Side-chain changes in a minibinder modelled against a FabZ family dehydratase

The target was a 3-hydroxyacyl-ACP dehydratase of the FabZ family, from Microbulbifer: MYKTIDIRELIPHREPFLLIDQIVDYSPGVALHAQRSVSESDYWFKGHFPGFPIMPGVLVTEALAQSCAAFLALEAKSITDTQKLAADQVYVLLHSDIKFPKAVFPGAPLELRVKIVSDSDAFREFKVQALQSGKICARGTLKVSATSLQAVDHTKAQPA

The starting design was an 83-residue minibinder: SDKMRESLEKLIDEEGYSEAQREKLLEAYDDYIKSMTPEEKKKLFDENGQIREQARAILLASLESDEEDKKAKESFYNDDDDQ

In silico complex, binder last:
């Protein structure tokens, strides 16, 4: 059921910087599992590295951060429509502590697992893992914080 | 497969690991390689089964952390915070 959710309805990211394809599973208040195809045609492989394609660790980290944002978007929907943190809100990455035990090669999809461990006024903290072919290729923690994209009054009614 | 494992054995010997470490690395390799697709194997090994130059450090690091990574994977949803 979660695979039919349009990611663009959950998070504001767009191509070429939308790094998750679909939600595989969601446990309200607990965790989310997202997925991304990793293709040799992905733009970063042209330069990272010629003849030795590895998805950059910083982009694996970004895919994990977008998975955290998707979790928080689903949490907002399940709590209340009247208290939604507004369609304008985005989450930005404040801190990452990630190790990269295995290189991510093109081929098998990247499985992105995030679990909320702390929800404070200042930020949300997540335990995160990325797997390819059943093996950990990234793991650690991320901290994200909400920020607003609210338009100024004279820009009226047309968010980006 | 025998050539790939032999290539790793030579690399391990060059790096000077203890016999106990060597056995752990080879056990980790045997488990790691089972889950790899042929395309993923080609990223680490050349057509003759030799570890590609660019992959030597990456492969060793992967194998060295394997036990910790397995524990982290298995415990992801069963954290003490779930109490």
């Amino acid at each position: 059921m979660y695979k039919t959710i349009d990611i663009r309805e959950l998070i504001p990211h767009r191509e070429p910087f939308l790094l998750i394809d679909q939600i595989v599973d969601y446990s309200p208040g607990v965790a989310l599992h997202a997925q991304r195809s990793v293709s040799e045609s992905d733009y970063w492989f042209k330069g990272h590295f010629p003849g030795f394609p590895i998805m950059p660790g910083v982009l694996v980290t970004e895919a994990l951060a977008q998975s955290c944002a998707a979790f928080l978007a689903l949490e907002a929907k399940s709590i209340t429509d009247t208290q939604k943190l507004a369609a304008d809100q985005v989450y930005v990455l404040l801190h990452s502590d990630i190790k990269f035990p295995k290189a991510v090669f093109p081929g098998a999809p990247l499985e992105l697992r995030v679990k909320i461990v702390s929800d404070s006024d200042a930020f949300r903290e997540f335990k995160v893992q990325a797997l390819q072919s059943g093996k950990i290729c990234a793991r650690g923690t991320l901290k994200v914080s909400a920020t607003s994209l609210q338009a100024v009054d004279h820009t009226k009614a047309q968010p980006a | 497969s025998d050539k790939m494992r032999e290539s790793l054995e030579k690399l391990i010997d060059e790096e000077g690991y203890s016999e106990a470490q060597r056995e752990k690395l080879l056990e980790a390799y045997d488990d790691y390689i089972k889950s790899m697709t042929p395309e993923e194997k080609k990223k680490l090994f050349d057509e003759n089964g030799q570890i590609r130059e660019q992959a030597r450090a990456i492969l060793l690091a992967s194998l060295e952390s394997d036990e910790e990574d397995k524990k982290a994977k298995e415990s992801f949803y069963n954290d003490d915070d779930d109490q």

The site combined strands and loops. The target's strands presented the basic residues R113, K115, K127, K135 and R139 alongside the nonpolar L131 and I136, while its loops contributed F52, P53, P101, K102, F105 and the acidic E40. The binder met this surface with helices 2, 3 and 4 and adjoining loops. All structures and effects on binding described here were computed, and none has been tested by experiment. Each trial was compared with the working design, the best found up to that point.

Trial 1. D69→F, in helix 4, came out far behind in the prediction. The aspartate had lain against the target's P101 and I136 and formed a salt bridge with R139. The variant could not be placed reliably, but losing the charge and adding a bulky ring probably outweighed any nonpolar gain.

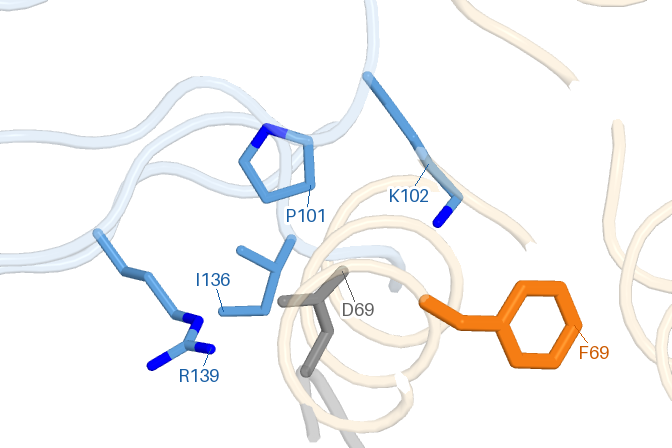
D69→F, overlaid on the earlier pose, with the old side chain in gray, the new one in orange and target P101, K102, I136 and R139 in blue. These views use one predicted model apiece and draw its polar contacts as dashes; the text goes by what most predictions agree on, which may be fewer bonds.

Trial 2. I58→V, E68→D and F76→Y together were computed to be strongly unfavorable. In helix 4, I58 had rested on the target's F52 and E68 had paired with R139, while the loop residue F76 covered strand residues R113 to K115 and K127 to Q129. Shorter side chains or the added hydroxyl could have disturbed these contacts, but no dependable complex emerged and no edit could be singled out.

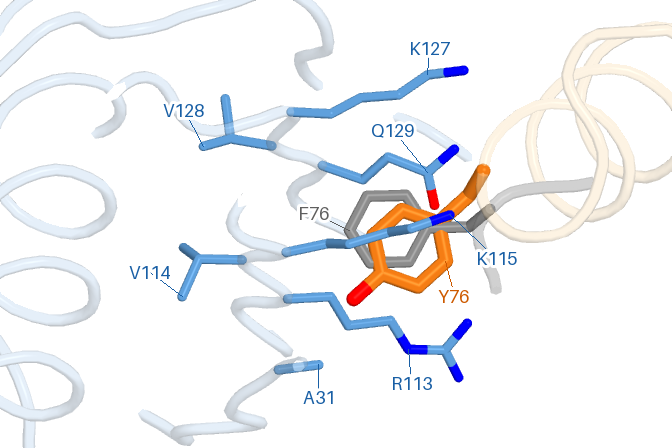
F76→Y beside target R113, V114, K115, K127, V128 and Q129.

Trial 3. E40→Q, in helix 3, fell far behind in the prediction, leaving the binder's position uncertain. The glutamate had hydrogen-bonded to the target's S133. Glutamine can also form such a bond, so this contact hardly explained so large an effect.

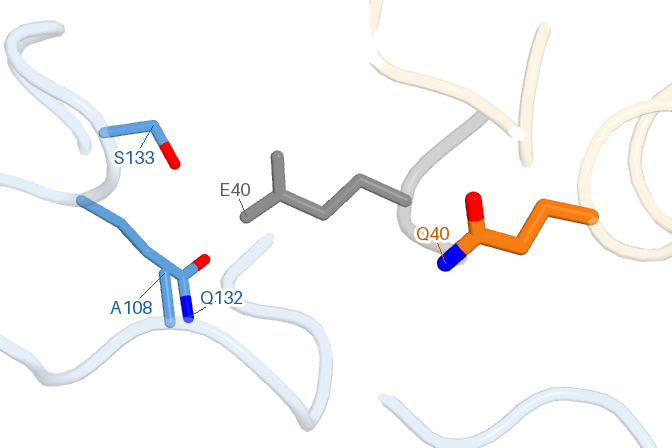
E40→Q, superposed on the earlier pose, with target A108, Q132 and S133.

Trial 4. The combination of Y32→F, L44→F and Y77→W was computed to be highly unfavorable. Y32 in helix 2 had touched the target's K102 and K135, L44 in helix 3 had met F105, and Y77 in a loop had reached A31. The edits removed a hydroxyl and enlarged the other side chains, but without a credible model their effects could not be separated.

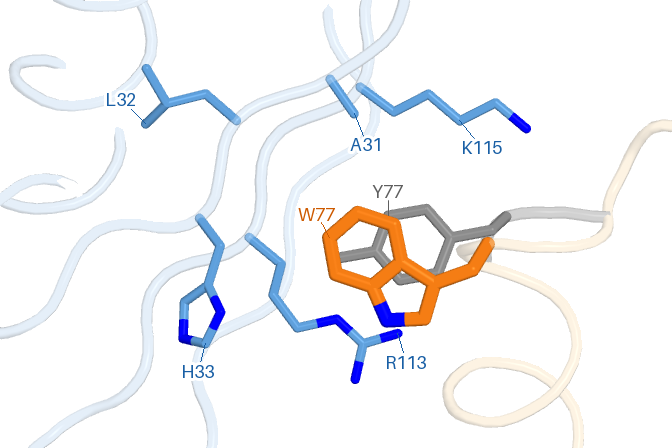
Y77→W near target A31, H33, R113 and K115.

Trial 5. S62→A, in helix 4, came out ahead in the prediction and entered the working design. Alanine gave up the serine's hydrogen bond to the backbone of target P101 but stayed against K102, which gained a salt bridge with the binder's D69. The hydroxyl was apparently dispensable, and alanine's preference for helices may also have helped.

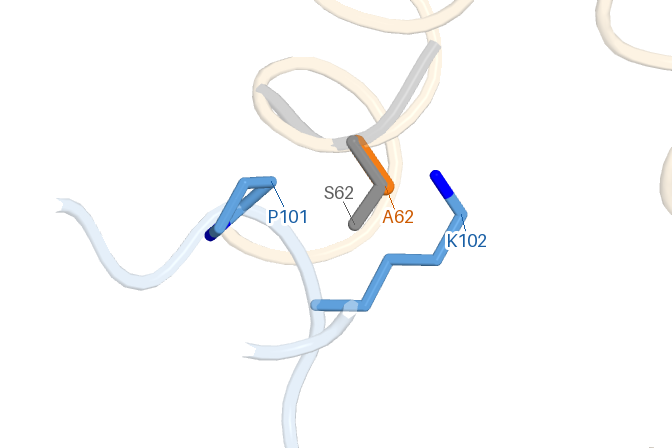
S62→A with target P101 and K102.

Trial 6. For K73→A, in helix 4, the computed effect was strongly unfavorable, and no trustworthy arrangement was found. The lysine had lain across the target's L131 and I136 and hydrogen-bonded to the backbone of G134, while its own backbone bonded to R113. Alanine lacks that reach, which may have mattered with the interface as it then stood.

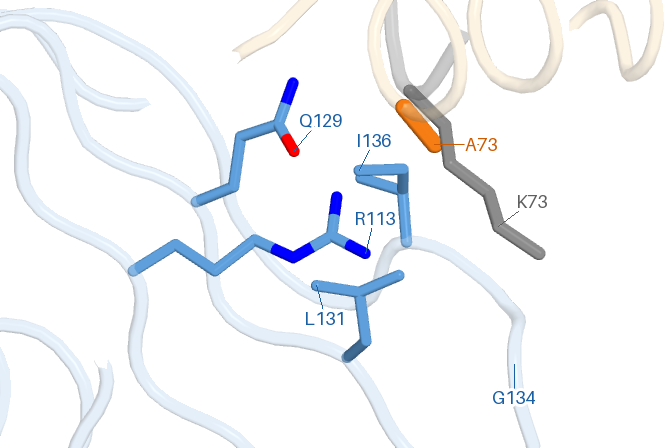
K73→A among target R113, Q129, L131, G134 and I136.

Trial 7. E40→Q, now in a design carrying A62, again came out far behind in the prediction. The glutamate's bond to target S133 was still present beforehand, and the variant again had no reliable placement. Removing the charge was poorly tolerated in this setting, for reasons that remained unclear.

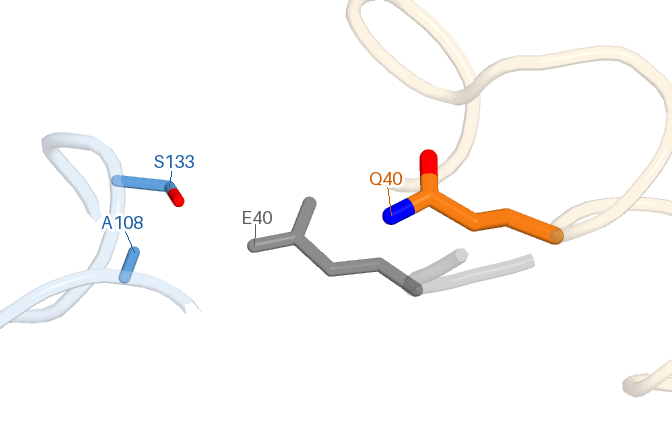
E40→Q, laid onto the earlier pose, near target A108 and S133.

Trial 8. A72→Y, in helix 4, was computed to be very unfavorable. The alanine had sat against the target's R139, with its backbone hydrogen-bonded to Q129. No convincing complex resulted, plausibly because a rigid ring could not fit where the helix ran so close to the strands.

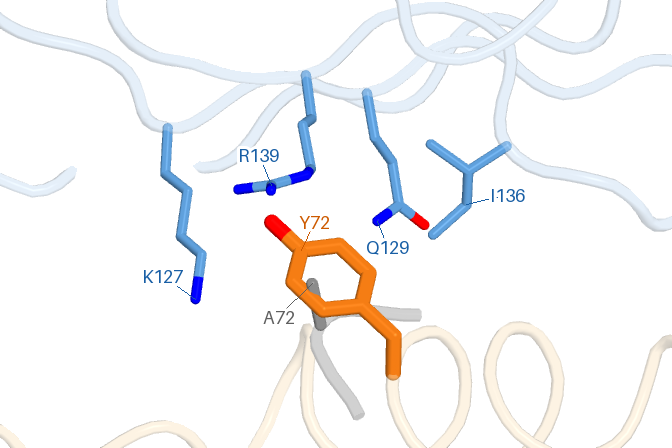
A72→Y with target K127, Q129, I136 and R139.

Trial 9. With D66→E, in helix 4, the design came out behind in the prediction. The longer acid kept the salt bridge to target K102 and also packed and paired with K135, while the binder's Y77 lost contact with R113. The local gains did not explain the result, although the distant loss hinted at a shift in fit.

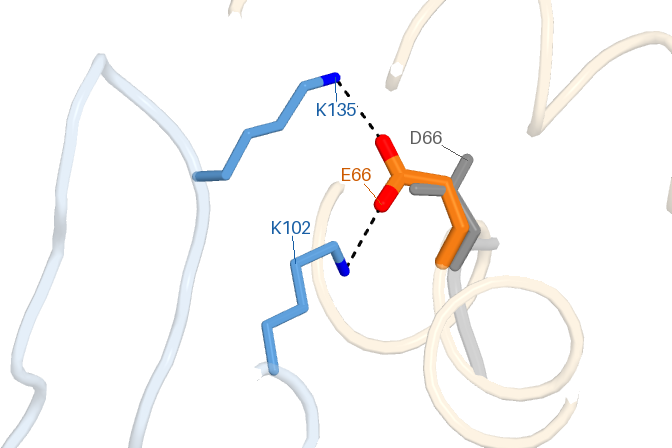
D66→E with target K102 and K135.

Trial 10. Q54→R, in helix 4, ended far behind in the prediction. The glutamine had leaned on the target's F52. Arginine can stack on aromatic rings, but its length and charge may have been unsuitable here; the modelled position was too uncertain to tell.

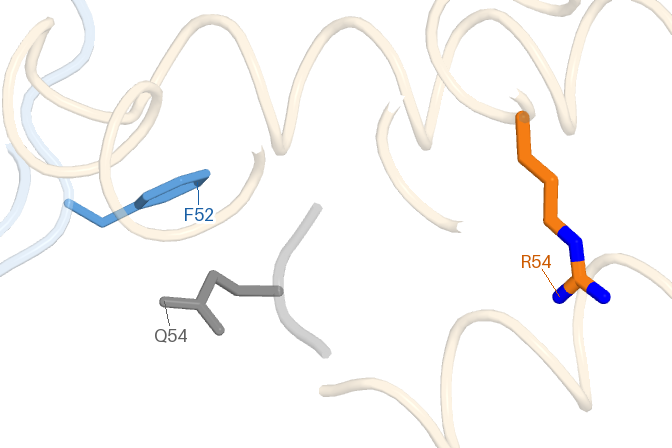
Q54→R, superposed on the earlier pose, beside target F52.

Trial 11. A72→R was computed to be unfavorable. Arginine preserved the backbone bond to target Q129 and the packing on R139, but brought positive charge close to that residue. The binder's E68 lost its salt bridge to R139, as did D69 to K102, although D66 gained one to K135 and the backbone of A62 bonded to K102. Flexibility perhaps let arginine fit where tyrosine had not, at the cost of repulsion.

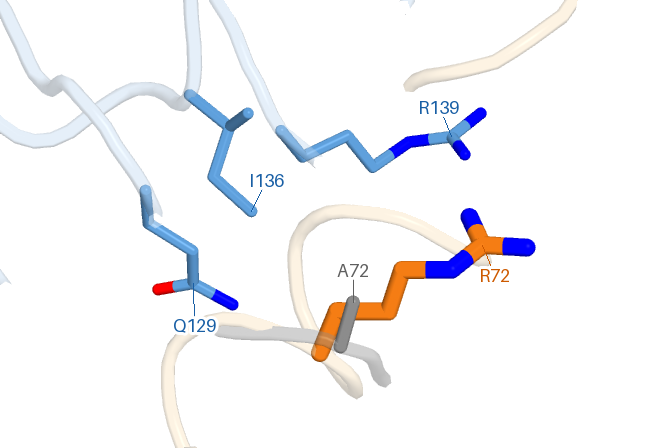
A72→R with target Q129, I136 and R139.

Trial 12. The prediction put L44→V, in helix 3, behind the working design. Valine still touched the target's F105, and the binder's K70 now lay near the like-charged K135. That repulsion may have contributed, as may valine's shorter reach and poorer suitability for a helix.

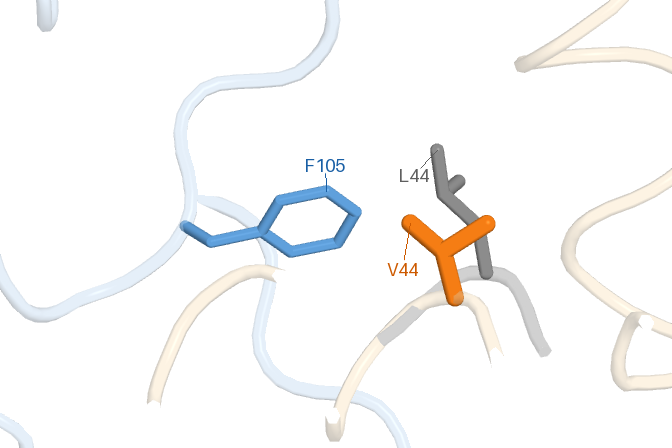
L44→V beside target F105.

Trial 13. A55→V, A61→D and A72→N, all in helix 4, were jointly computed to be strongly unfavorable. A55 and A61 had only grazed the target's F52 and P101, respectively, whereas A72 had sat against R139. Each replacement was larger and less suited to a helix than alanine, but the variant gave no reliable complex and their shares were unknown.

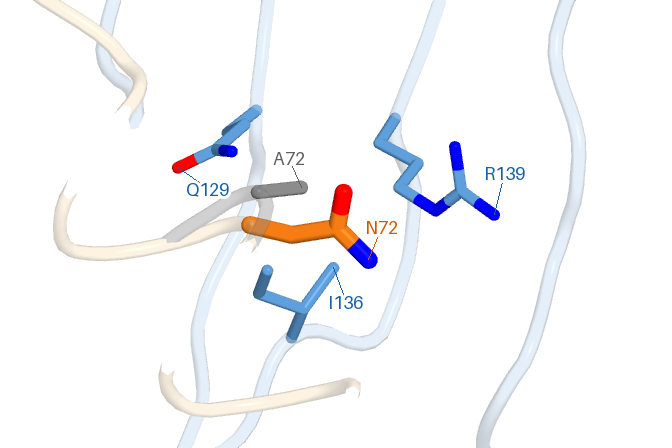
A72→N near target Q129, I136 and R139.

Trial 14. D69→N came out behind in the prediction. Asparagine kept the packing on target P101 and I136, but the salt bridges to K102 and R139 gave way to a hydrogen bond with R139. The binder's A62 and D66 also lost K102, while S35 and D66 picked up K135. Taken with the phenylalanine variant, this suggested that negative charge mattered here, and that keeping the shape limited the cost.

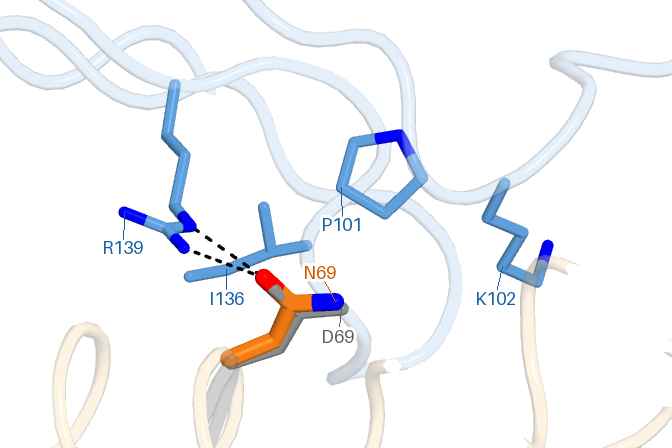
D69→N among target P101, K102, I136 and R139.

Trial 15. K43→Y, in helix 3, was computed to be favorable and was carried forward. The lysine had touched target F105 and formed a salt bridge with the target's E40. Tyrosine hydrogen-bonded to that glutamate and packed against P53, F105 and P106, so its ring probably suited this nonpolar patch while its hydroxyl retained a polar partner. The binder's E39 gained contact with P106 and G107, and its own E40 lost the bond to S133.

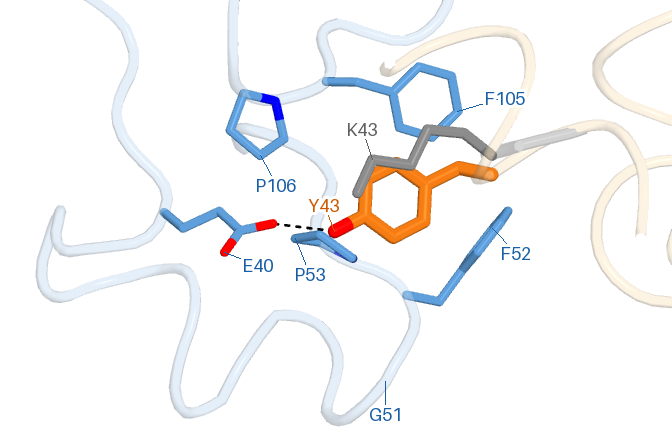
K43→Y with target E40, G51, F52, P53, F105 and P106.

Trial 16. E40→Q, A61→K and K73→A together came out ahead in the prediction and were kept. Q40 stayed against target F105 and added a hydrogen bond to the backbone of P106. K61 bonded to the backbone of F100, where alanine had merely brushed P101. A73 lost L131 and G134 but retained I136 and its backbone bond to R113. Elsewhere, the binder's S35, M36 and A55 settled against K135, F105 and F52, respectively, while E39 left P106 and G107. No edit could be credited alone. E40→Q and K73→A had each fared badly before, so their effects apparently depended on context, perhaps on Y43 or K61.

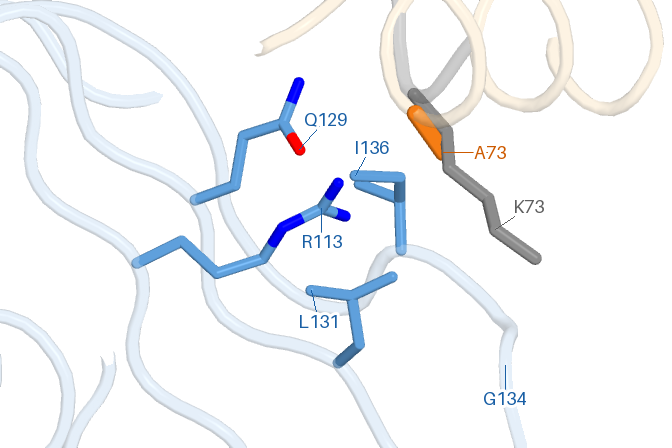
K73→A beside target R113, Q129, L131, G134 and I136.

The best design carried E40→Q, K43→Y, A61→K, S62→A and K73→A. It came out far ahead of the start in the prediction, with a confidently modelled interface.

Its sequence was: SDKMRESLEKLIDEEGYSEAQREKLLEAYDDYIKSMTPEQKKYLFDENGQIREQARAILLKALESDEEDKKAAESFYNDDDDQ

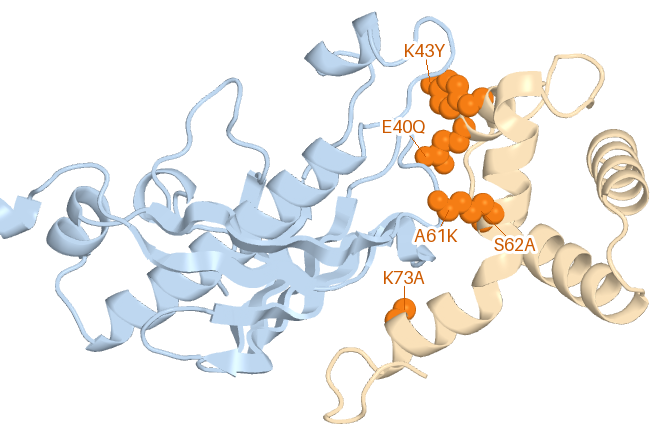
The final complex, with the target in pale blue, the binder in pale orange and the side chains that differ from the start as orange spheres.

For this target, the predictions favored nonpolar packing on the loops and acids facing the basic residues. Around the target's F105, they preferred tyrosine to lysine at binder position 43 and leucine to valine at 44, while Q54, A55 and I58 covered F52. Along helix 4, they favored aspartate at 66 and 69, facing the target's K102 and R139, and alanine at the close approaches of 62 and 72. The binder's E68 also paired with R139, and F76 spanned the strands, although neither was varied alone. Q40, K61 and A73 were supported only as a set, in the presence of Y43. The changes to avoid, by these predictions, were removing the charge at 69, lengthening the acid at 66, adding bulk or positive charge at 72, and placing arginine at 54.